Engineer: The target is an N-acetyltransferase domain-containing protein, with this sequence: MTELTFRDALPADIPTMLMLSHAGDPRGSDTPPLDPASLEDPRYRAAFDAITADPNHRLIVAERSGEVVGTLQISILPGLPRFGMSRGLLENVHIRADQRGNGLGSAMVLWAIERCREAGCGIVQLTSNKVRLDAHRFYRKLGFEPSHEGFKLML

The starting minibinder is: SNGNSVYDDPDPEALARETEFLRRLAILALEREKRRRAGTTGPLSDAQVAAIKARTATMSYSELSRLGLRLF

A model of the two together, with the target as the first chain:
Amino acid sequence: MTELTFRDALPADIPTMLMLSHAGDPRGSDTPPLDPASLEDPRYRAAFDAITADPNHRLIVAERSGEVVGTLQISILPGLPRFGMSRGLLENVHIRADQRGNGLGSAMVLWAIERCREAGCGIVQLTSNKVRLDAHRFYRKLGFEPSHEGFKLML
Amino acid sequence: SNGNSVYDDPDPEALARETEFLRRLAILALEREKRRRAGTTGPLSDAQVAAIKARTATMSYSELSRLGLRLF
Repeated sequence: MTELTFRDALPADIPTMLMLSHAGDPRGSDTPPLDPASLEDPRYRAAFDAITADPNHRLIVAERSGEVVGTLQISILPGLPRFGMSRGLLENVHIRADQRGNGLGSAMVLWAIERCREAGCGIVQLTSNKVRLDAHRFYRKLGFEPSHEGFKLML
Repeated sequence: SNGNSVYDDPDPEALARETEFLRRLAILALEREKRRRAGTTGPLSDAQVAAIKARTATMSYSELSRLGLRLF
């Protein structure tokens, strides 16, 4: 019986996480052809180190049958209002396209929600590309409500 | 589409897109390895490139991923 397991990412996972994030980006067809040297950019390891050095951030990989099948980042955001309520933030959620159809996405996100609850978060939030209606249905099935707007400014 | 979940349901478009991305990485990894074994930094012949492309056209997602990891 092959189980889905979750763990904190290690530096050795960086290449796999980058490959999956780039492969899974629906806008990737508009991106210039990927130069392999860009995946080796030392800024990726520096970002990994910065994230994992902060206890409020976790990079997670999901494994099945000895392979990484999914990834996400969990962040705990302290807040002052509402008696100091913390908020969980999920980012960069990805399940390998060849592994879909088995409920792995729901299992991974539900696992992440529980980690946020254990950390004392009063809510869990995320943003989703508004053109992905199937992603909206996925998150709404899990109890998320699209109650707010997201704004982005390129710097 | 009707009832589909981006992470819980099969998604042939995502599969095709992700597999093609991984195939491109695998081709680059194999080209680099072939140059290294030949002791050259110059371009491979058209026949060598065509053989690599043909080989990778039938590989699975997992196989392409493992080859692409050789770039790291």

Analyst: Every target-binder structure here is a computed model, and every binding outcome is a prediction, not a measurement.

Engineer: The first round is S1→R + Y7→F + E18→G + R32→N. Binder Y7 hydrogen-bonds to the target's V93 backbone and packs against I95 and F138. Binder E18 pairs with target R100 and bonds to H94 and A97. S1 and R32 make little or no contact.

Analyst: It ranks far lower, with no reliable pose. Lost polar contacts or a helix loosened by glycine could be responsible. The starting design remains the parent.

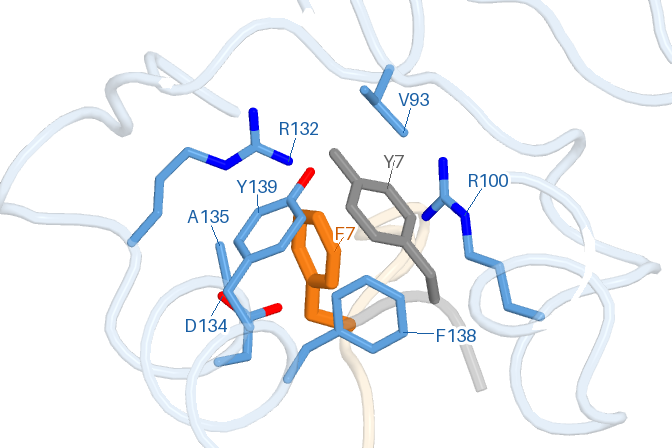
Y7→F near target V93, R100 and F138, with the old side chain gray, the new one orange and target residues blue. Throughout, dashed lines are the polar contacts of just the one model drawn; the description keeps to bonds found in a majority of the models.

Engineer: What about S62→F + R66→K + L69→F + F72→A? In the binder's third helix, S62 bonds to target E67 and R96, and R66 pairs with E67. Binder L69 and terminal F72 cover target P15 and M19.

Analyst: This also falls far below the parent, and its placement is uncertain. Polar and hydrophobic contacts change together, so no single cause stands out.

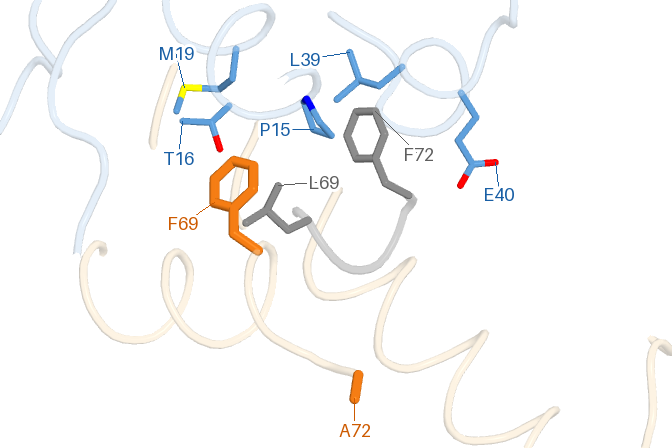
L69→F + F72→A beside target P15, T16, M19 and L39.

Engineer: Next is V6→A, in the binder's N-terminal loop. The valine rests on target D134, and its backbone bonds to R100.

Analyst: The design ranks higher and becomes the parent. A6 packs against target D134 and A135, with a backbone bond to D134. Binder N2 and N4 gain bonds to target R137, and binder S5 to target K141. The smaller side chain probably lets the loop settle closer.

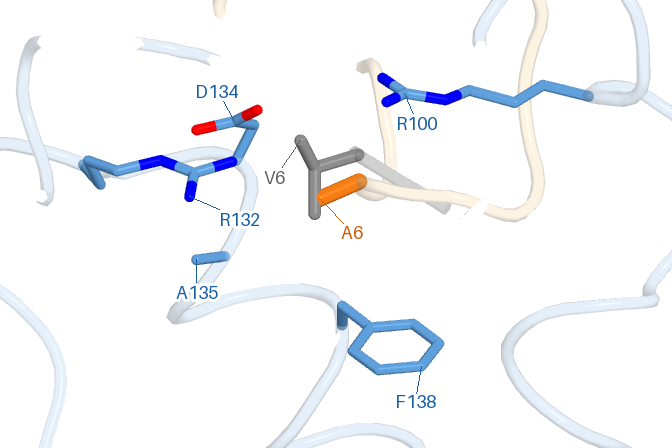
V6→A with target R100, D134, A135 and F138.

Engineer: How does E18→Q fare? This glutamate in the binder's first helix bonds to target H94 and A97 and forms a salt bridge with R100.

Analyst: Far lower than the parent. Q18 keeps only its contact with target A23, the pose shifts, and the loop's new bonds disappear. The charge seems to help hold this particular arrangement.

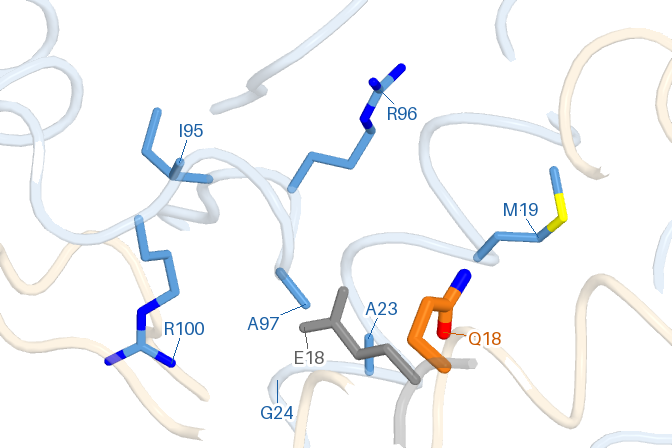
E18→Q among target A23, G24, A97 and R100.

Engineer: Take A6→N + P10→Y + L71→Y + F72→V. Binder A6 lies against target D134 and A135, P10 against G101, and F72 against P15, L39 and E40. Binder L71 grazes target E40.

Analyst: The ranking drops steeply, and no dependable pose emerges. Both ends of the binder change, so the cause stays open.

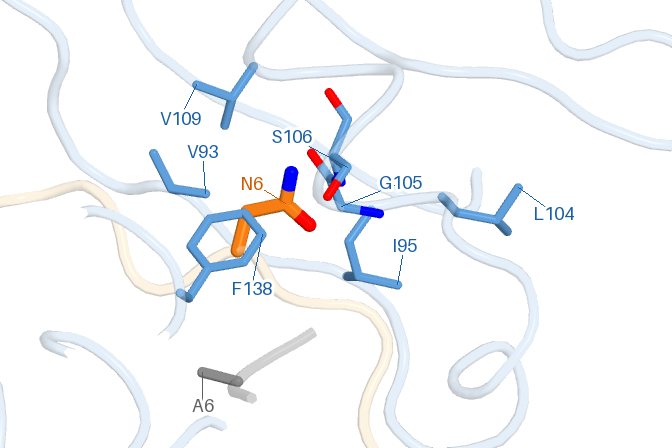
A6→N, overlaid on the parent's pose, near target V93, I95 and F138.

Engineer: And R32→F alone? In the parent, binder R32 forms a salt bridge with target E40.

Analyst: It ranks far lower. F32 finds no lasting contact, and the binder's loop loses its bonds to target R137 and K141. A ring cannot replace the charge pairing, which likely steadies the first helix.

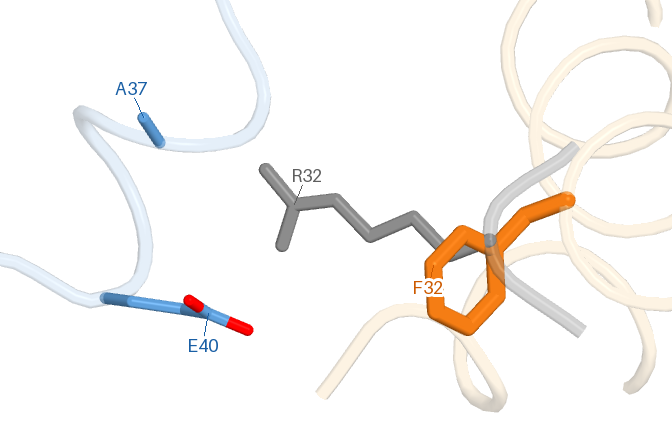
R32→F beside target A37 and E40.

Engineer: Now F21→Q, also in the first helix. The binder's ring packs against target H22, A23 and L39.

Analyst: That puts it far beneath the parent. Q21 touches target A23 and bonds to the G28 backbone, but loses H22 and L39 as the pose shifts. This patch appears to favor a broad hydrophobic face over an amide.

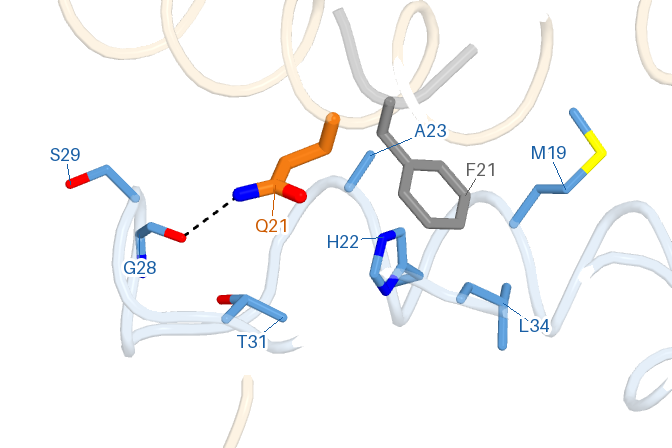
F21→Q with target H22, A23, G28 and L34.

Engineer: Consider G3→S + D8→K + D9→N + L69→A. Binder D8 bonds to target G101, G105 and S106 and pairs with K141. Binder L69 covers target P15 and M19, while G3 and D9 only brush the target.

Analyst: It ranks much lower, without a trustworthy pose. Charge reversal at D8 is a plausible culprit, since backbone NH groups at the start of a target helix suit a carboxylate, but that replacement is not isolated.

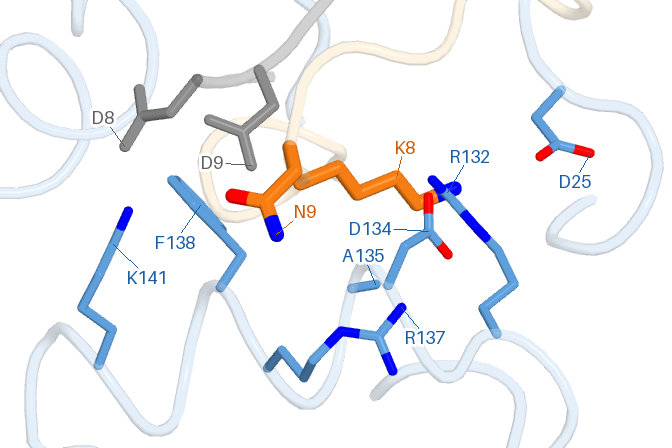
D8→K + D9→N, overlaid on the parent's pose, near target D134, R137 and K141.

Engineer: What happens with N4→H + P10→A + S62→K? Binder N4 bonds to target R137, P10 rests on G101, and S62 bonds to R96.

Analyst: Another large fall, with the placement unresolved. Lysine near target R96 could be repelled, though that is conjecture.

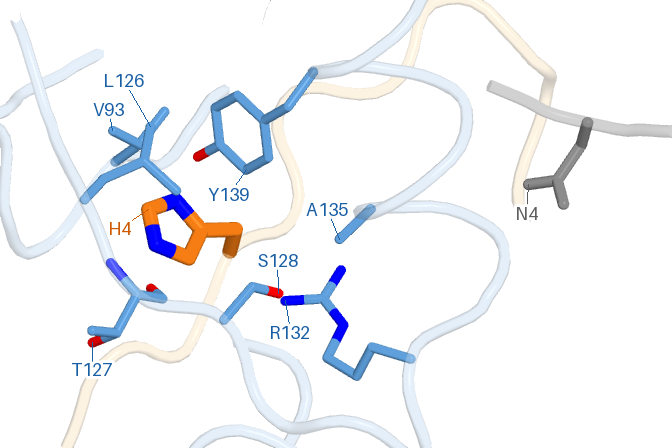
N4→H, overlaid on the parent's pose, near target V93, T127 and R132.

Engineer: Next comes G3→D + E18→Q + S65→F + L69→V. Binder E18 has its salt bridge with target R100, and L69 covers P15 and M19. Binder G3 just reaches target R137, and S65 just reaches M19.

Analyst: This ranks higher and is the new parent. The pose shifts. Binder F65 packs against target T16, M19, L20 and R96, while V69 makes only light contact. Binder D3 pairs with target R27, N4 bonds to the V93 backbone, and Q18 rests on A23 and A97. Since E18→Q alone ranks far lower, its companions apparently compensate, perhaps through the new aromatic packing.

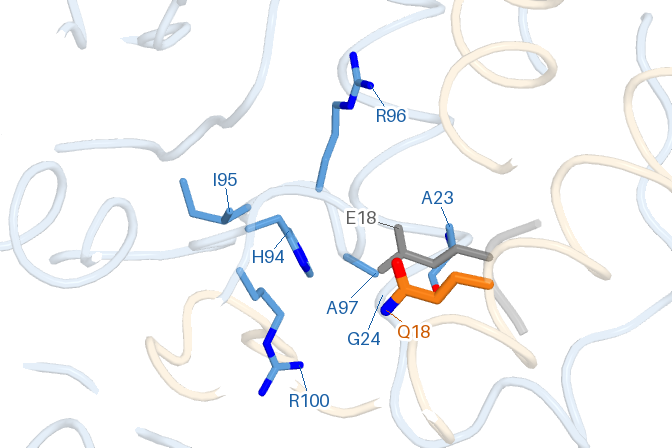
E18→Q with target A23, H94, A97 and R100.

Engineer: Then L15→F + L25→H + F65→I + F72→I? Binder L15 touches target A97 and D98, L25 covers M19, L34, P36 and L39, F65 holds the T16 patch, and F72 spans P15, P36, L39 and E40.

Analyst: The result ranks far lower and has no convincing pose. Reshaping so much hydrophobic surface at once may spoil the fit.

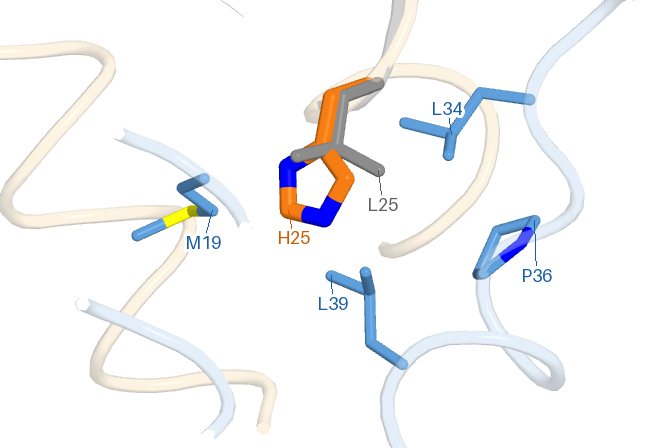
L25→H, overlaid on the parent's pose, near target M19, L34, P36 and L39.

Engineer: Take Y7→N + Y61→F + F72→L. Binder Y7 now packs against target R100, R132, D134, A135 and F138. Binder Y61 lies on target R96, A97 and D98, and F72 on the patch around P36.

Analyst: It ranks lower. Binder F61 keeps the same partners, but N7 retains only target R100 and D134, and L72 gives up P15 and E40 while gaining M19. Reduced aromatic packing is a reasonable explanation.

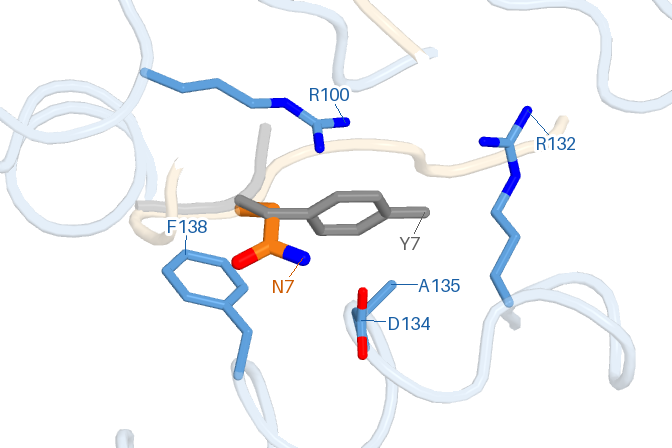
Y7→N among target R100, R132, D134 and F138.

Engineer: What of A6→M + Y7→Q + R36→N + S62→R? Binder A6 now sits on target V93, H94 and I95, Y7 reaches R132 and F138, and R36 pairs with E40. Binder S62 skims target R96 and D98.

Analyst: The parent ranks higher than this variant. Binder M6 extends to target F138 and Y139, but Q7 loses much of the ring's packing and N36 loses the salt bridge. Binder R62 pairs with target E67 yet sits near positive R96. The losses seem to outweigh the gains.

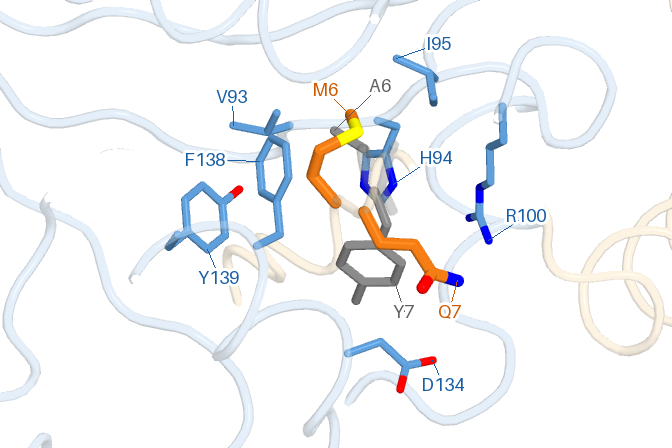
A6→M + Y7→Q with target V93, I95, R100 and F138.

Engineer: Now P10→A + F21→W + G68→L. Binder P10 rests on target G101, F21 packs against H22, A23 and L34, and G68 hardly reaches M19.

Analyst: The design moves higher in rank and takes over as parent. Binder W21 keeps the ring's partners and adds target M19, which binder L68 also covers. A10 makes only faint contact. Fuller burial of that methionine may explain the gain, though no replacement can claim it alone.

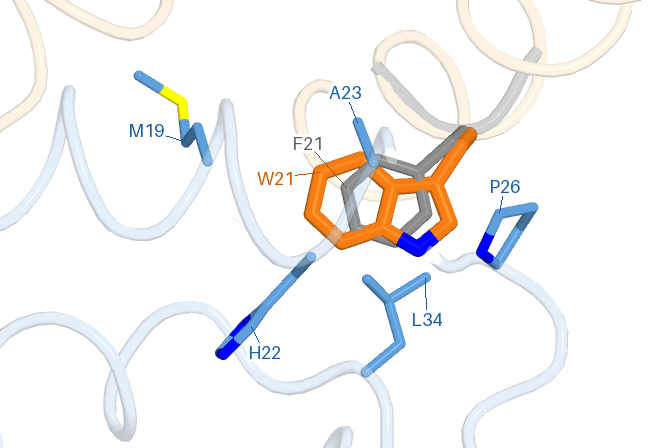
F21→W beside target M19, H22, A23 and L34.

Engineer: How about A29→R + Y61→F + F65→R? Binder A29 touches target P36, Y61 lies along R96 to D98, and F65 packs against T16, L20 and R96.

Analyst: It lands far lower, and the model cannot place it reliably. Arginine at binder position 65 would bring charge to a partly hydrophobic patch beside target R96, one possible cause.

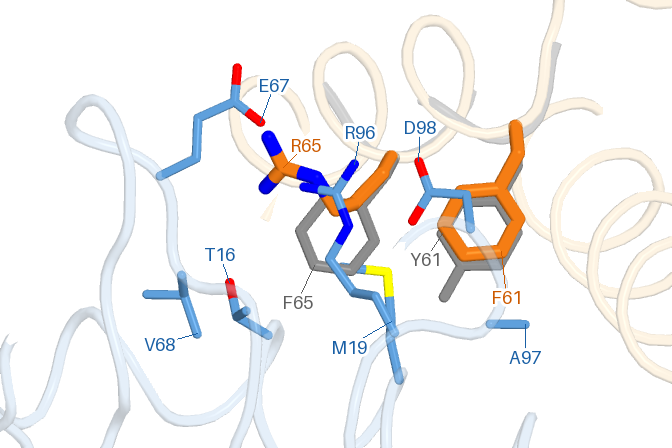
F65→R + Y61→F, overlaid on the parent's pose, near target T16, M19, R96 and D98.

Engineer: Next, A6→E + R17→K + R32→K + Y61→F. Binder A6 sits on target V93 to I95, R32 touches P36 and pairs with E40, and Y61 lies along R96 to D98. Binder R17 has no stable partner.

Analyst: This ranks lower. Binder K32 keeps the salt bridge and F61 its packing, but E6 leaves the target strand, and binder S5 loses its backbone bond to target I95. A larger, charged side chain probably fits poorly there.

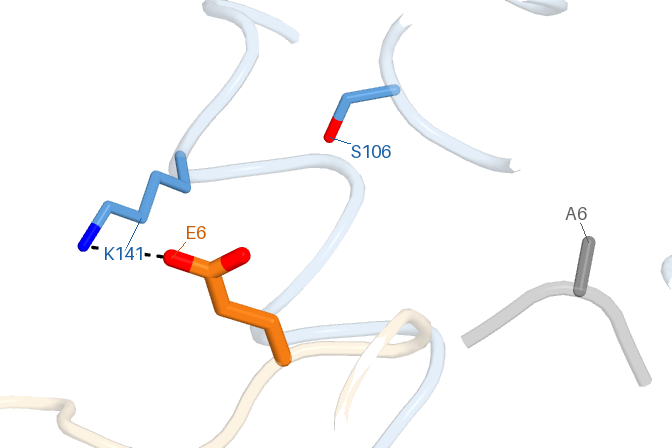
A6→E near target S106 and K141, with the parent overlaid on the new pose.

Engineer: What does D3→Y do? Binder D3 sits against the similarly charged target D25, and its backbone bonds to H94.

Analyst: The ranking is about the same, so the parent stays. Y3 keeps both contacts without the like-charge pairing, suggesting that any repulsion costs little.

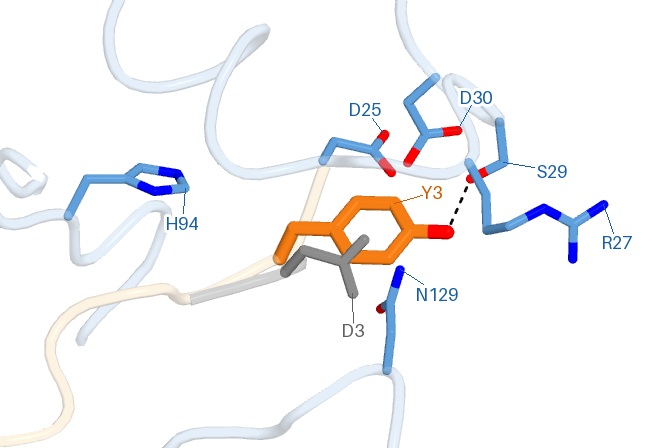
D3→Y with target D25, R27 and H94.

Engineer: And D3→S, starting from those same contacts with target D25 and H94?

Analyst: It ranks roughly level, and the parent is again kept. S3 stays by target D25, bonds to H94 and adds a backbone bond to V93. The position seems tolerant of both size and charge.

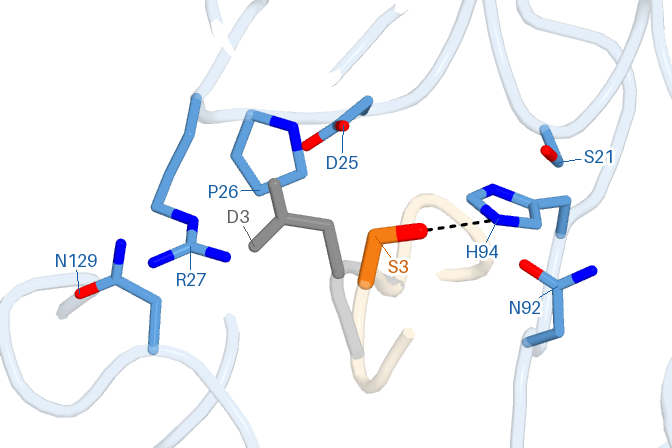
D3→S with target D25, N92 and H94.

Engineer: Consider L25→N. This leucine in the binder's first helix packs against target M19, L34 and P36.

Analyst: It ranks far lower. N25 touches target P33 and bonds to the L34 backbone, but loses the leucine's packing, and the binder's loop loses its backbone bond to target I95. A hydrogen bond evidently does not make up for that hydrophobic contact.

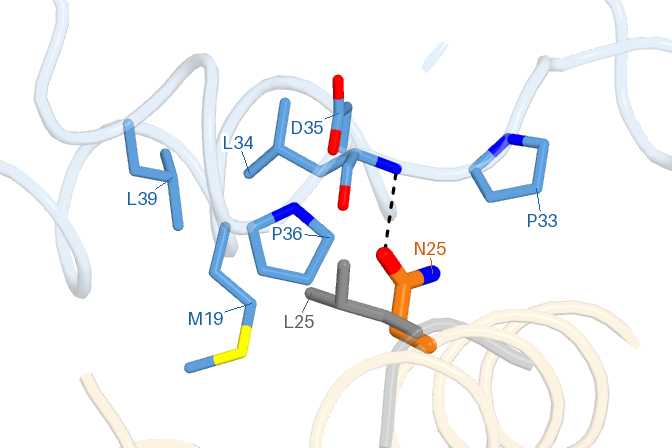
L25→N among target M19, P33, L34 and P36.

Engineer: Which design comes out best overall?

Analyst: The current parent, which carries G3→D + V6→A + P10→A + E18→Q + F21→W + S65→F + G68→L + L69→V. It ranks far higher than the start, with a confidently predicted interface. Its sequence is: SNDNSAYDDADPEALARQTEWLRRLAILALEREKRRRAGTTGPLSDAQVAAIKARTATMSYSELFRLLVRLF

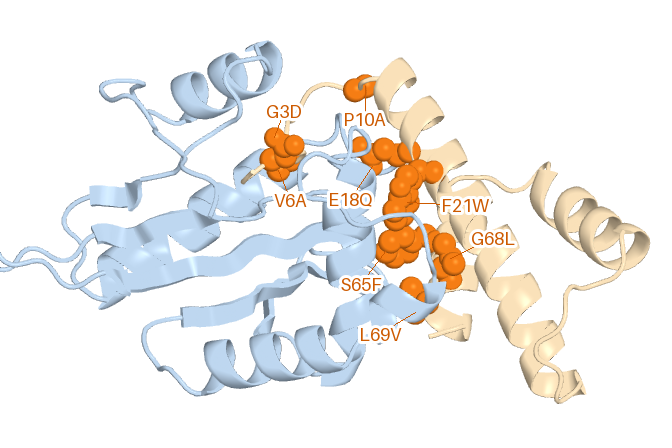
The whole final complex, with the target pale blue, the binder pale orange and side chains that differ from the start as orange spheres.

Engineer: So what does this target want from a binder?

Analyst: The predictions favor hydrophobic cover around target M19, A23, L34 and P36, using an aromatic at binder position 21 and leucine at 25. An amide at either position ranks far lower. Binder F65, L68 and F72 extend that cover, though their evidence comes from combined replacements. At the edge, binder position 32 appears to need a positive charge facing target E40.

The models also favor a binder loop lying along target V93 to I95, with a small residue at position 6. Binder Y7 against target R132 and F138, and binder D8 bonded to target G105 and S106, look worth keeping, again on combined evidence. Binder position 3 is permissive in the final pose, while position 18 gives up its charge well only alongside other changes.

The predictions argue against making the hydrophobic core polar, shrinking the ring at binder position 7, or placing charge at binder positions 6 and 65.